# A nanobody against a Bartonella glutathione S-transferase family protein

The surface covered by this nanobody lay in the C-terminal part of a glutathione S-transferase family protein from an unclassified Bartonella. It consisted of a helical stretch and neighbouring loops, where acidic and basic side chains mingled with a few hydrophobic ones. All structures and outcomes described here were computed, with each design judged at its predicted interface, and none was measured.

Target sequence: MTNIQFYTHPQSRGCTVRWMFEELGIAYDAHILDYGTTMKEQSYLDINPMGKVPAIVHNGKVVTETSAICLYLADAFFDKGLAPALCDRADYYRWSLFIAGPFESAFIDGFRKLEIKPEERIMLGYGTIEEMMTILANHLKNREFVAGDKFTAADCLVGAFCAFAIFKGGLENEILKDYCLRLSERPAYKRARAIDEALVK

Starting nanobody (VHH, 115 residues): EVQLVESGGGLVQTGDSLRLSCAASGSTSNISTMAWFRQAPGKQRELVARVDSRGYTLYADFAKVRFTISRDTAKQTVYLQMSSLRPEDTAVYYCAVLADDRRYWGQGTQVTVSS

Predicted starting complex, target first:
Amino acid sequence: MTNIQFYTHPQSRGCTVRWMFEELGIAYDAHILDYGTTMKEQSYLDINPMGKVPAIVHNGKVVTETSAICLYLADAFFDKGLAPALCDRADYYRWSLFIAGPFESAFIDGFRKLEIKPEERIMLGYGTIEEMMTILANHLKNREFVAGDKFTAADCLVGAFCAFAIFKGGLENEILKDYCLRLSERPAYKRARAIDEALVK
Amino acid sequence: EVQLVESGGGLVQTGDSLRLSCAASGSTSNISTMAWFRQAPGKQRELVARVDSRGYTLYADFAKVRFTISRDTAKQTVYLQMSSLRPEDTAVYYCAVLADDRRYWGQGTQVTVSS
């Protein structure tokens, strides 16, 4: 038995953590929260003050932020092989943080149609969404996985957000689309999607 | 657990066609992708083309017009049809498969295109 409490919604970033659980093949207890209601209750805010999903509690340890959760789980269950050896983690950290920071920020700016003046760009740690996609695609064009030669938590993070950006966000990139489609064939991905889709009302 | 046997390389003239083959054997039921890479002297190995189990393909820009990847699932064999070959296509061509999250490589086959 694992002591993992998982707080999620089937149409949220919690789907990425569900996929991570299925890749690990570990047991967890899922709690489905609703936007505007149970996510705002004090009992949940005591776990995640932002009132957002996902969040986990593992052996009394609270972890929030999708990237932190996946990286934490990969190390907590290191024998499952979803984190690289300590000496081989450069790309693993680089691209896990790239997707959560620069890539997502650029995507949201584009989605919100923010106009950023050239002089304001010097203060930002990211470029346009087109630039962010090009950087990631150039890294992936000759690779099967984003960090080394095996699937890791970094692929779960990068693959999930890329799939959202392309298939829901309307963005186009042939290399990133191929990457997402290839990852979607994984048995754990299919199981995770089936579980969350069955929970959609 | 997967063994790859490549064939079809050789010396050809500019403008010729060449067909590379790679047969996979061993534990082949879990092959998700089959691909061709190439490596010219002094350059990094680069993707030429890839095909997954559903038949979805991805081509490098240099290959999109002149090369065709295909897969025979019954034979577990991947092919690369190369046409209108140029001297810059000279490289060692490697078969690759992804099975159970492991990439397996063939030995490589030399393609040399003379002017």
């Amino acid at each position: 038995m694992t002591n993992i409490q998982f707080y999620t919604h089937p149409q949220s970033r919690g789907c990425t953590v569900r996929w991570m659980f299925e890749e690990l093949g570990i047991a967890y207890d899922a709690h489905i929260l609703d936007y505007g209601t149970t996510m705002k209750e004090q009992s949940y805010l005591d776990i995640n003050p932002m009132g957002k999903v996902p969040a986990i509690v593992h052996n009394g340890k609270v972890v929030t932020e999708t990237s932190a959760i996946c990286l934490y789980l990969a190390d907590a269950f290191f024998d499952k092989g979803l984190a690289p050896a300590l000496c081989d983690r450069a790309d693993y950290y680089r691209w896990s943080l790239f997707i959560a920071g620069p890539f997502e920020s650029a995507f949201i700016d584009g989605f919100r149609k923010l106009e950023i003046k050239p002089e304001e760009r010097i203060m930002l740690g990211y470029g346009t969404i087109e630039e962010m996609m090009t950087i990631l695609a150039n890294h992936l064009k000759n690779r099967e996985f984003v960090a080394g030669d095996k699937f890791t938590a970094a692929d779960c993070l990068v693959g999930a957000f890329c799939a959202f950006a392309i298939f829901k966000g309307g963005l186009e990139n042939e290399i990133l689309k191929d990457y997402c489609l290839r990852l979607s064939e994984r048995p754990a991905y299919k199981r995770a999607r089936a579980i969350d889709e069955a929970l959609v009302k | 657990e997967v063994q790859l046997v490549e064939s079809g390389g050789g010396l050809v003239q500019t403008g010729d066609s060449l067909r590379l083959s790679c047969a996979a054997s061993g534990s082949t039921s879990n092959i998700s992708t089959m691909a061709w890479f190439r490596q010219a002297p002094g350059k990094q190995r680069e993707l030429v083309a890839r095909v997954d189990s559903r038949g979805y393909t991805l081509y490098a820009d240099f290959a999109k017009v002149r090369f065709t990847i295909s897969r025979d699932t019954a034979k577990q064999t991947v092919y690369l049809q190369m046409s209108s070959l140029r001297p810059e296509d000279t490289a060692v061509y490697y078969c690759a498969v992804l099975a159970d999250d492991r990439r397996y490589w063939g030995q490589g086959t030399q393609v040399t295109v003379s002017s």

Residues are numbered sequentially along each chain, without an antibody numbering scheme. Every replacement was made in the binder, and each variant was compared with its parent, the best design up to that point.

## CDR2 and the charged face of the helix

Variant R50->V with L58->F, assessed against the target, showed a large predicted loss in affinity. In the parent's CDR2, R50 formed salt bridges with the target's E144 and D178, while L58 packed against the target's E174 and D178. The variant had no reliable pose, so its new contacts were unknown. Valine could not pair with acids, and phenylalanine may have been too bulky, but their effects could not be separated.

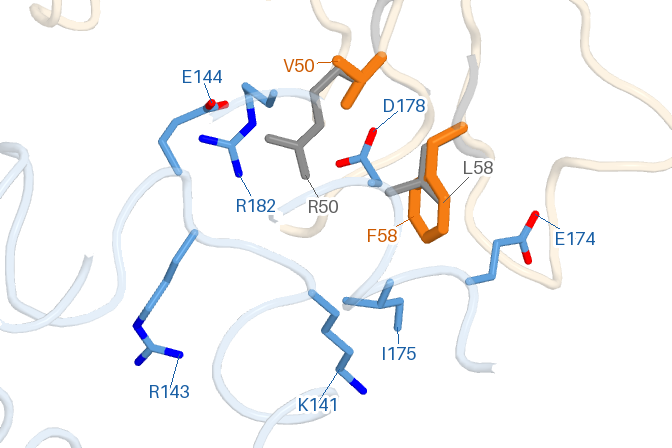
R50->V and L58->F laid onto the parent's pose near target E144, E174, D178 and R182, with old side chains gray, new ones orange and target residues blue. Throughout, dashed lines are the polar contacts of just the one model drawn; only those that persist from model to model count as bonds in the text.

Carrying R54->Y and R103->E, the binder was predicted to be far weaker than the parent. R54 in CDR2 had made a salt bridge with the target's E185 and a hydrogen bond to the backbone of its L181. R103 in CDR3 had paired with the target's E144. No dependable complex emerged, plausibly because both positive charges were gone and a new acid could repel E144.

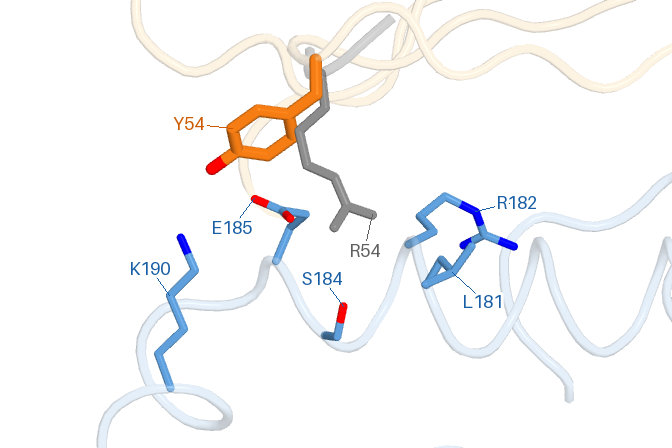
R54->Y superimposed on the parent's pose, with target L181, E185 and K190.

With R54->S and L58->E, modelled binding deteriorated sharply relative to the parent. Serine removed the ion pair with the target's E185, while glutamate put a negative charge where leucine had rested against the target's acidic E174 and D178. Repulsion there was a reasonable suspect, although the variant's placement was too uncertain to show it.

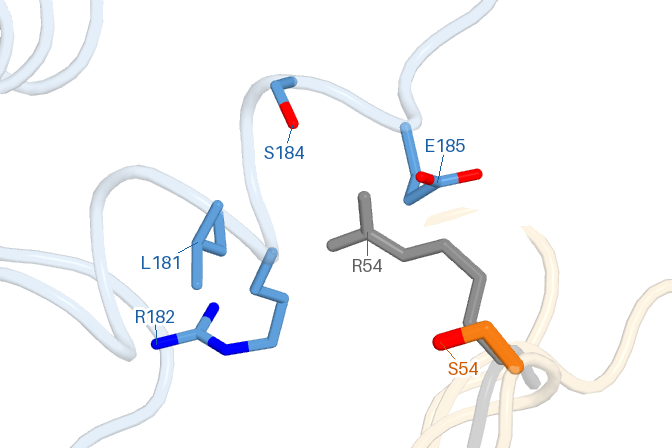
R54->S overlaid on the parent's pose beside target L181, R182 and E185.

## CDR1 and neighbouring packing contacts

Variant T33->P with L98->E brought a large computed loss in affinity. T33 in CDR1 had packed against the target's R182, and L98 in CDR3 against the target's F145. Proline restricts the backbone, and glutamate is a poor partner for an aromatic ring beside the acidic E144. Either could explain why the model found no convincing arrangement.

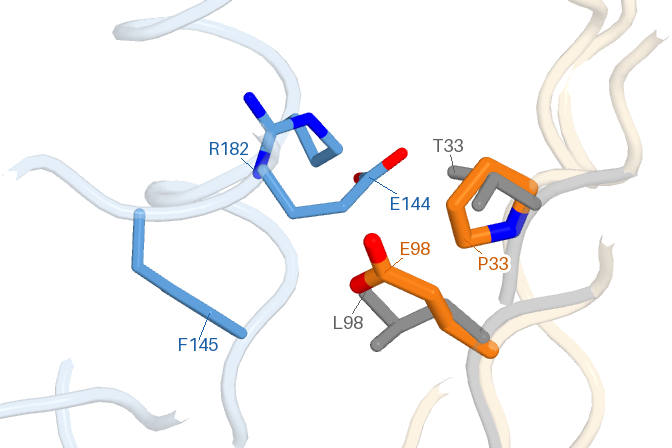
L98->E and T33->P laid onto the parent's pose, with target E144, F145 and R182.

Carrying T33->N and Y56->Q, the nanobody was expected to bind much more weakly than the parent. Amides replaced the threonine against the target's R182 and the CDR2 tyrosine against the target's L181. The pose became unreliable, perhaps because neither amide offered the packing surface of the residue it displaced.

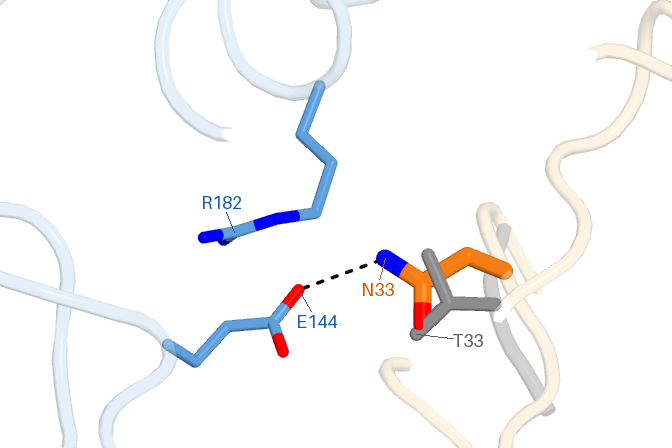
T33->N with target E144 and R182.

## The CDR2 turn and target E185

With R54->K alone, predicted binding fell far below the parent's. Lysine kept the charge that had paired with the target's E185, yet no trustworthy pose resulted. Charge alone was therefore insufficient in this parent. Arginine's broad guanidinium group may have bridged E185 and the L181 backbone in a way that lysine could not.

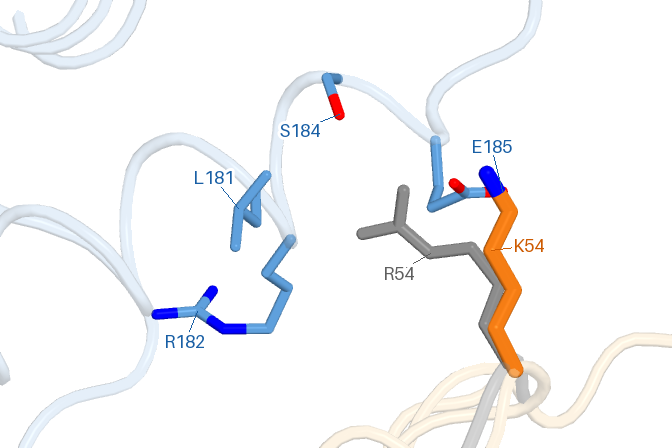
R54->K superimposed on the parent's pose near target L181, S184 and E185.

Variant S53->R showed essentially no change in predicted affinity. The CDR2 serine had only grazed the target's E185, and arginine made no lasting contact, although the binder's D101 picked up packing against the target's F145. A nearby opposite charge evidently did not guarantee a salt bridge. The parent was retained.

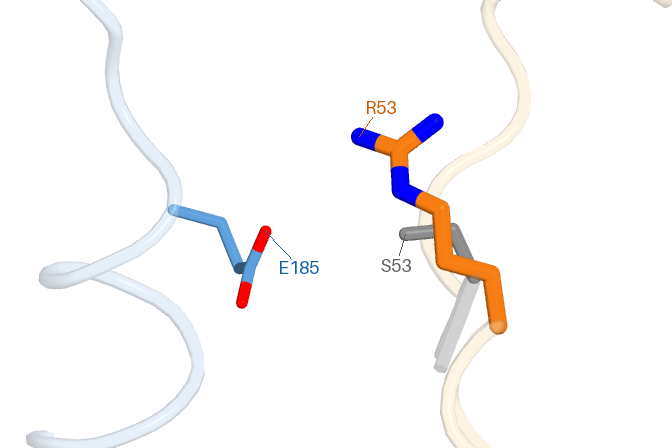
S53->R beside target E185.

Carrying D52->T, the binder was predicted to be far stronger than the parent. The CDR2 aspartate had held no steady contact, whereas threonine packed against the target's R182 and E185 and hydrogen-bonded to E185. The binder's S53 also gained hydrogen bonds to E185, including one involving backbone. Removing a negative charge probably let the turn settle against this glutamate, with threonine supplying both a hydroxyl and a packing surface.

The gain came even though the binder's R54 lost its salt bridge to E185 and its hydrogen bond to L181, and now lay near the target's like-charged K190. A single replacement had thus reorganised its neighbours' contacts. This variant became the parent.

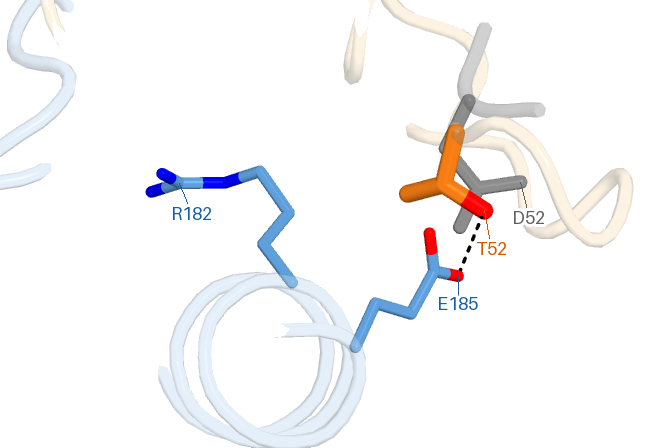
D52->T with target R182 and E185.

## CDR2 along the helix

With Y56->L and L58->V, modelled binding deteriorated greatly. In the new parent, Y56 packed against the target's L181, and L58 against its E174, I175 and D178. Both replacements were hydrophobic but smaller, and the complex could not be placed with confidence. Shape and reach may have mattered more than hydrophobicity alone.

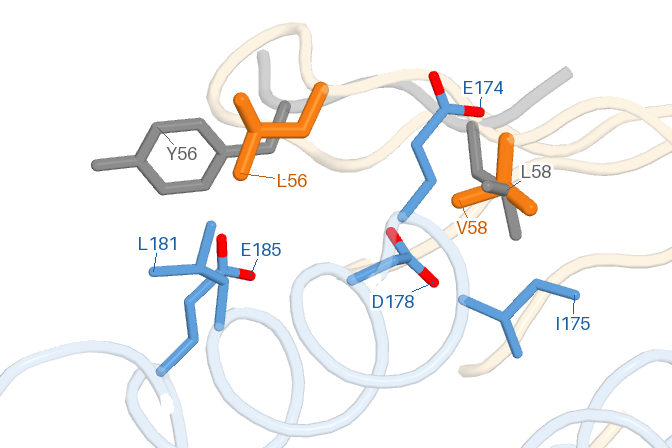
L58->V and Y56->L with target E174, I175, D178 and L181.

Variant Y56->D with L58->Y gave a large predicted loss in affinity and no credible pose. Aspartate replaced the ring against the target's L181 with a charge, close to the acidic D178. Tyrosine may also have crowded the site that leucine had filled beside the target's I175.

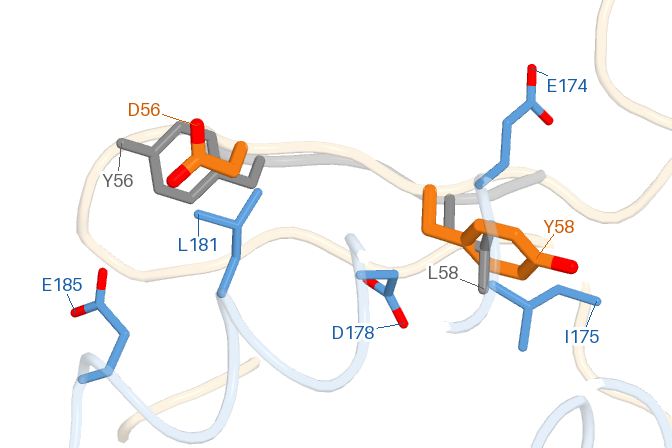
L58->Y and Y56->D with target E174, I175, D178, L181 and E185.

Carrying R54->S and A99->V, the binder was modelled as stronger than the parent. R54 had packed against the target's E185 while lying near K190. Serine removed that like-charge pairing and hydrogen-bonded to E185, with a backbone bond as well. The binder's Y56 also extended its packing to the target's K177 and D178.

Position 99 in CDR3 had no steady contact before or after, so the contacts pointed toward serine, though an indirect effect of valine remained possible. R54->S had earlier appeared in a losing variant, but alongside L58->E and in a parent where arginine still formed its salt bridge. Both replacements were carried forward.

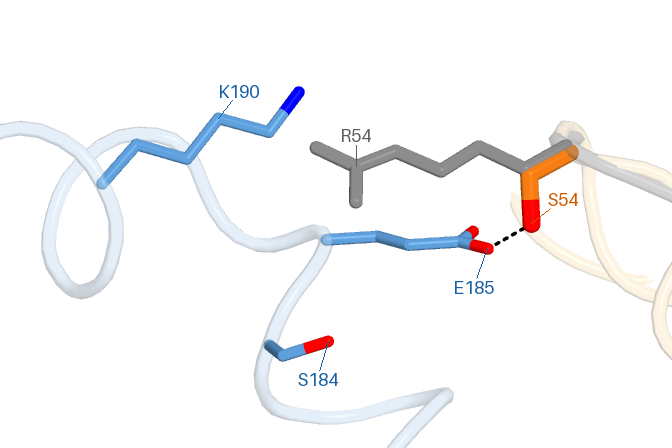
R54->S with target S184, E185 and K190.

With R50->D alone, computed binding dropped steeply from the parent's level, and no reliable complex was found. Arginine had bridged the target's E144 and D178 and packed against R182, despite their shared charge. Aspartate was too short to reproduce that reach and probably repelled the acids. Together with the earlier R50->V variant, this suggested that pairing with the acids outweighed the nearby positive charge.

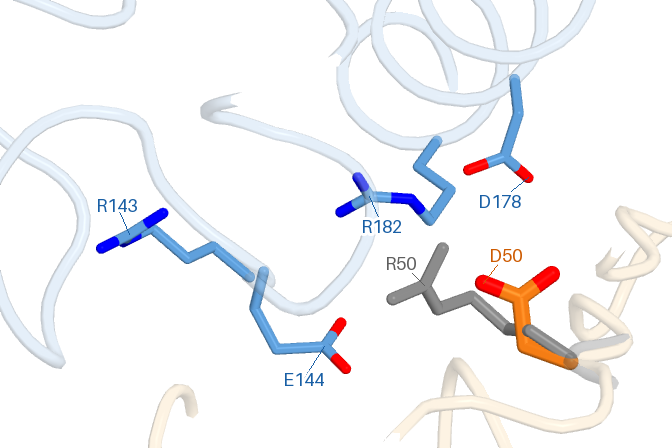
R50->D laid onto the parent's pose among target R143, E144, D178 and R182.

## Contacts across the three loops

Variant S32->Y with L98->M showed a large loss in expected affinity. S32 in CDR1 had only brushed the target's E185, and L98 had packed against its E144 and F145. Tyrosine may have crowded the region, or flexible methionine may have fitted less well than branched leucine. With the pose uncertain, neither explanation could be checked.

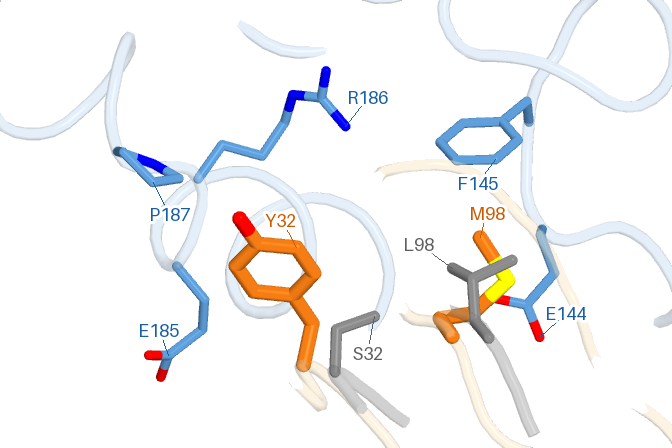
L98->M and S32->Y with target E144, F145, E185 and R186.

Carrying T33->S and L58->I, the binder was predicted to be much weaker than the parent, with no dependable pose. Serine removed a methyl group from the residue against the target's R182, and isoleucine shifted a branch in the side chain against E174, I175 and D178. The old contacts did not readily explain so large an effect from such modest changes.

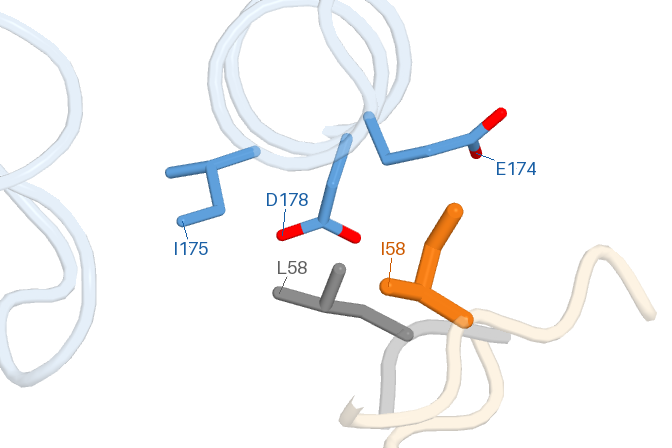
L58->I with target E174, I175 and D178.

With T52->K and D101->I, predicted binding worsened severely. T52 had packed against the target's R182 and hydrogen-bonded to E185, while D101 in CDR3 had packed against F145 and formed a salt bridge with R186. No convincing pose remained. Lysine may have been too long and too positive beside R182, and isoleucine could not preserve the ion pair.

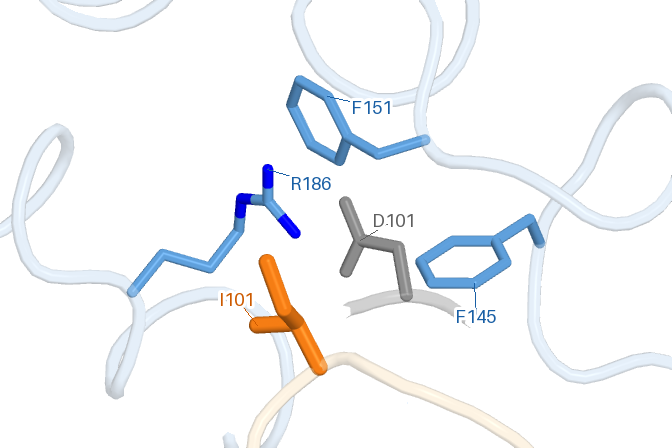
D101->I with target F145, F151 and R186.

Variant S53->Y with Y56->H gave a predicted gain in affinity. S53 had hydrogen-bonded to the target's E185, and tyrosine held that residue through a backbone hydrogen bond. Histidine kept a ring against the target's L181 but gave up the packing on K177 and D178. These contacts did not explain the gain, and neither replacement was tested alone. Both were kept.

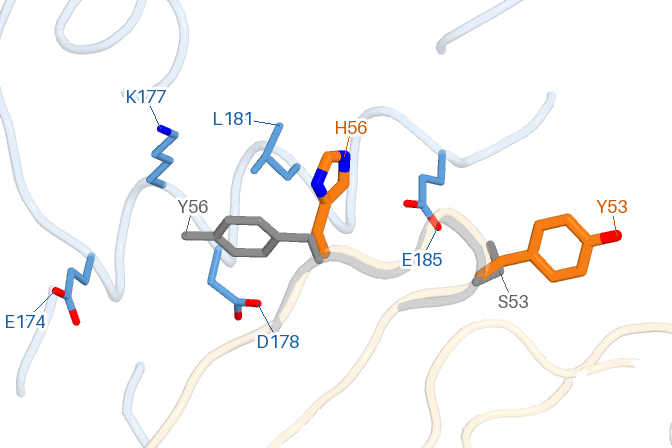
Y56->H and S53->Y with target E174, K177, D178, L181 and E185.

## The interface as a whole

The best design carried D52->T, S53->Y, R54->S, Y56->H and A99->V. Its interface was modelled with confidence, and it was predicted to bind far better than the starting nanobody.

Final sequence: EVQLVESGGGLVQTGDSLRLSCAASGSTSNISTMAWFRQAPGKQRELVARVTYSGHTLYADFAKVRFTISRDTAKQTVYLQMSSLRPEDTAVYYCAVLVDDRRYWGQGTQVTVSS

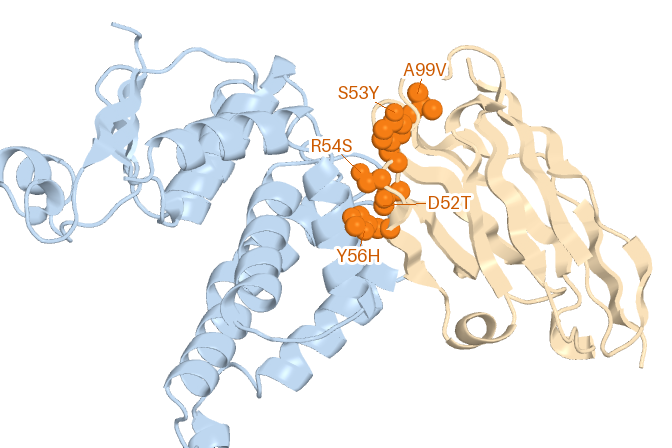
The whole final complex, with the target pale blue, the binder pale orange and side chains that differ from the start shown as orange spheres.

The predictions favored a binder that met the target's E185 with neutral hydrogen-bonding groups: threonine at binder position 52, backbone at 53 and, with that threonine present, serine at 54. They also favored a long, positive arginine at 50, reaching the target's E144 and D178. The clearest single-replacement evidence came from positions 50 and 52.

Around this centre, the favored designs kept a ring at 56 against the target's L181, L58 against E174, I175 and D178, T33 against R182, and L98 against E144 and F145. The binder's D101 and R103 paired with the target's R186 and E144. These positions were only changed in pairs, so their individual requirements remained inferences. In the framework, the binder's K64 paired with the target's E174 and L47 made a backbone hydrogen bond to N142, but neither was varied.

The predictions argued against acids facing the target's acids and against giving up the salt bridges at 50, 101 and 103. They also discouraged assuming that a similar side chain would serve, since every variant that altered T33, L58 or L98 fared far worse in the models, even with conservative replacements.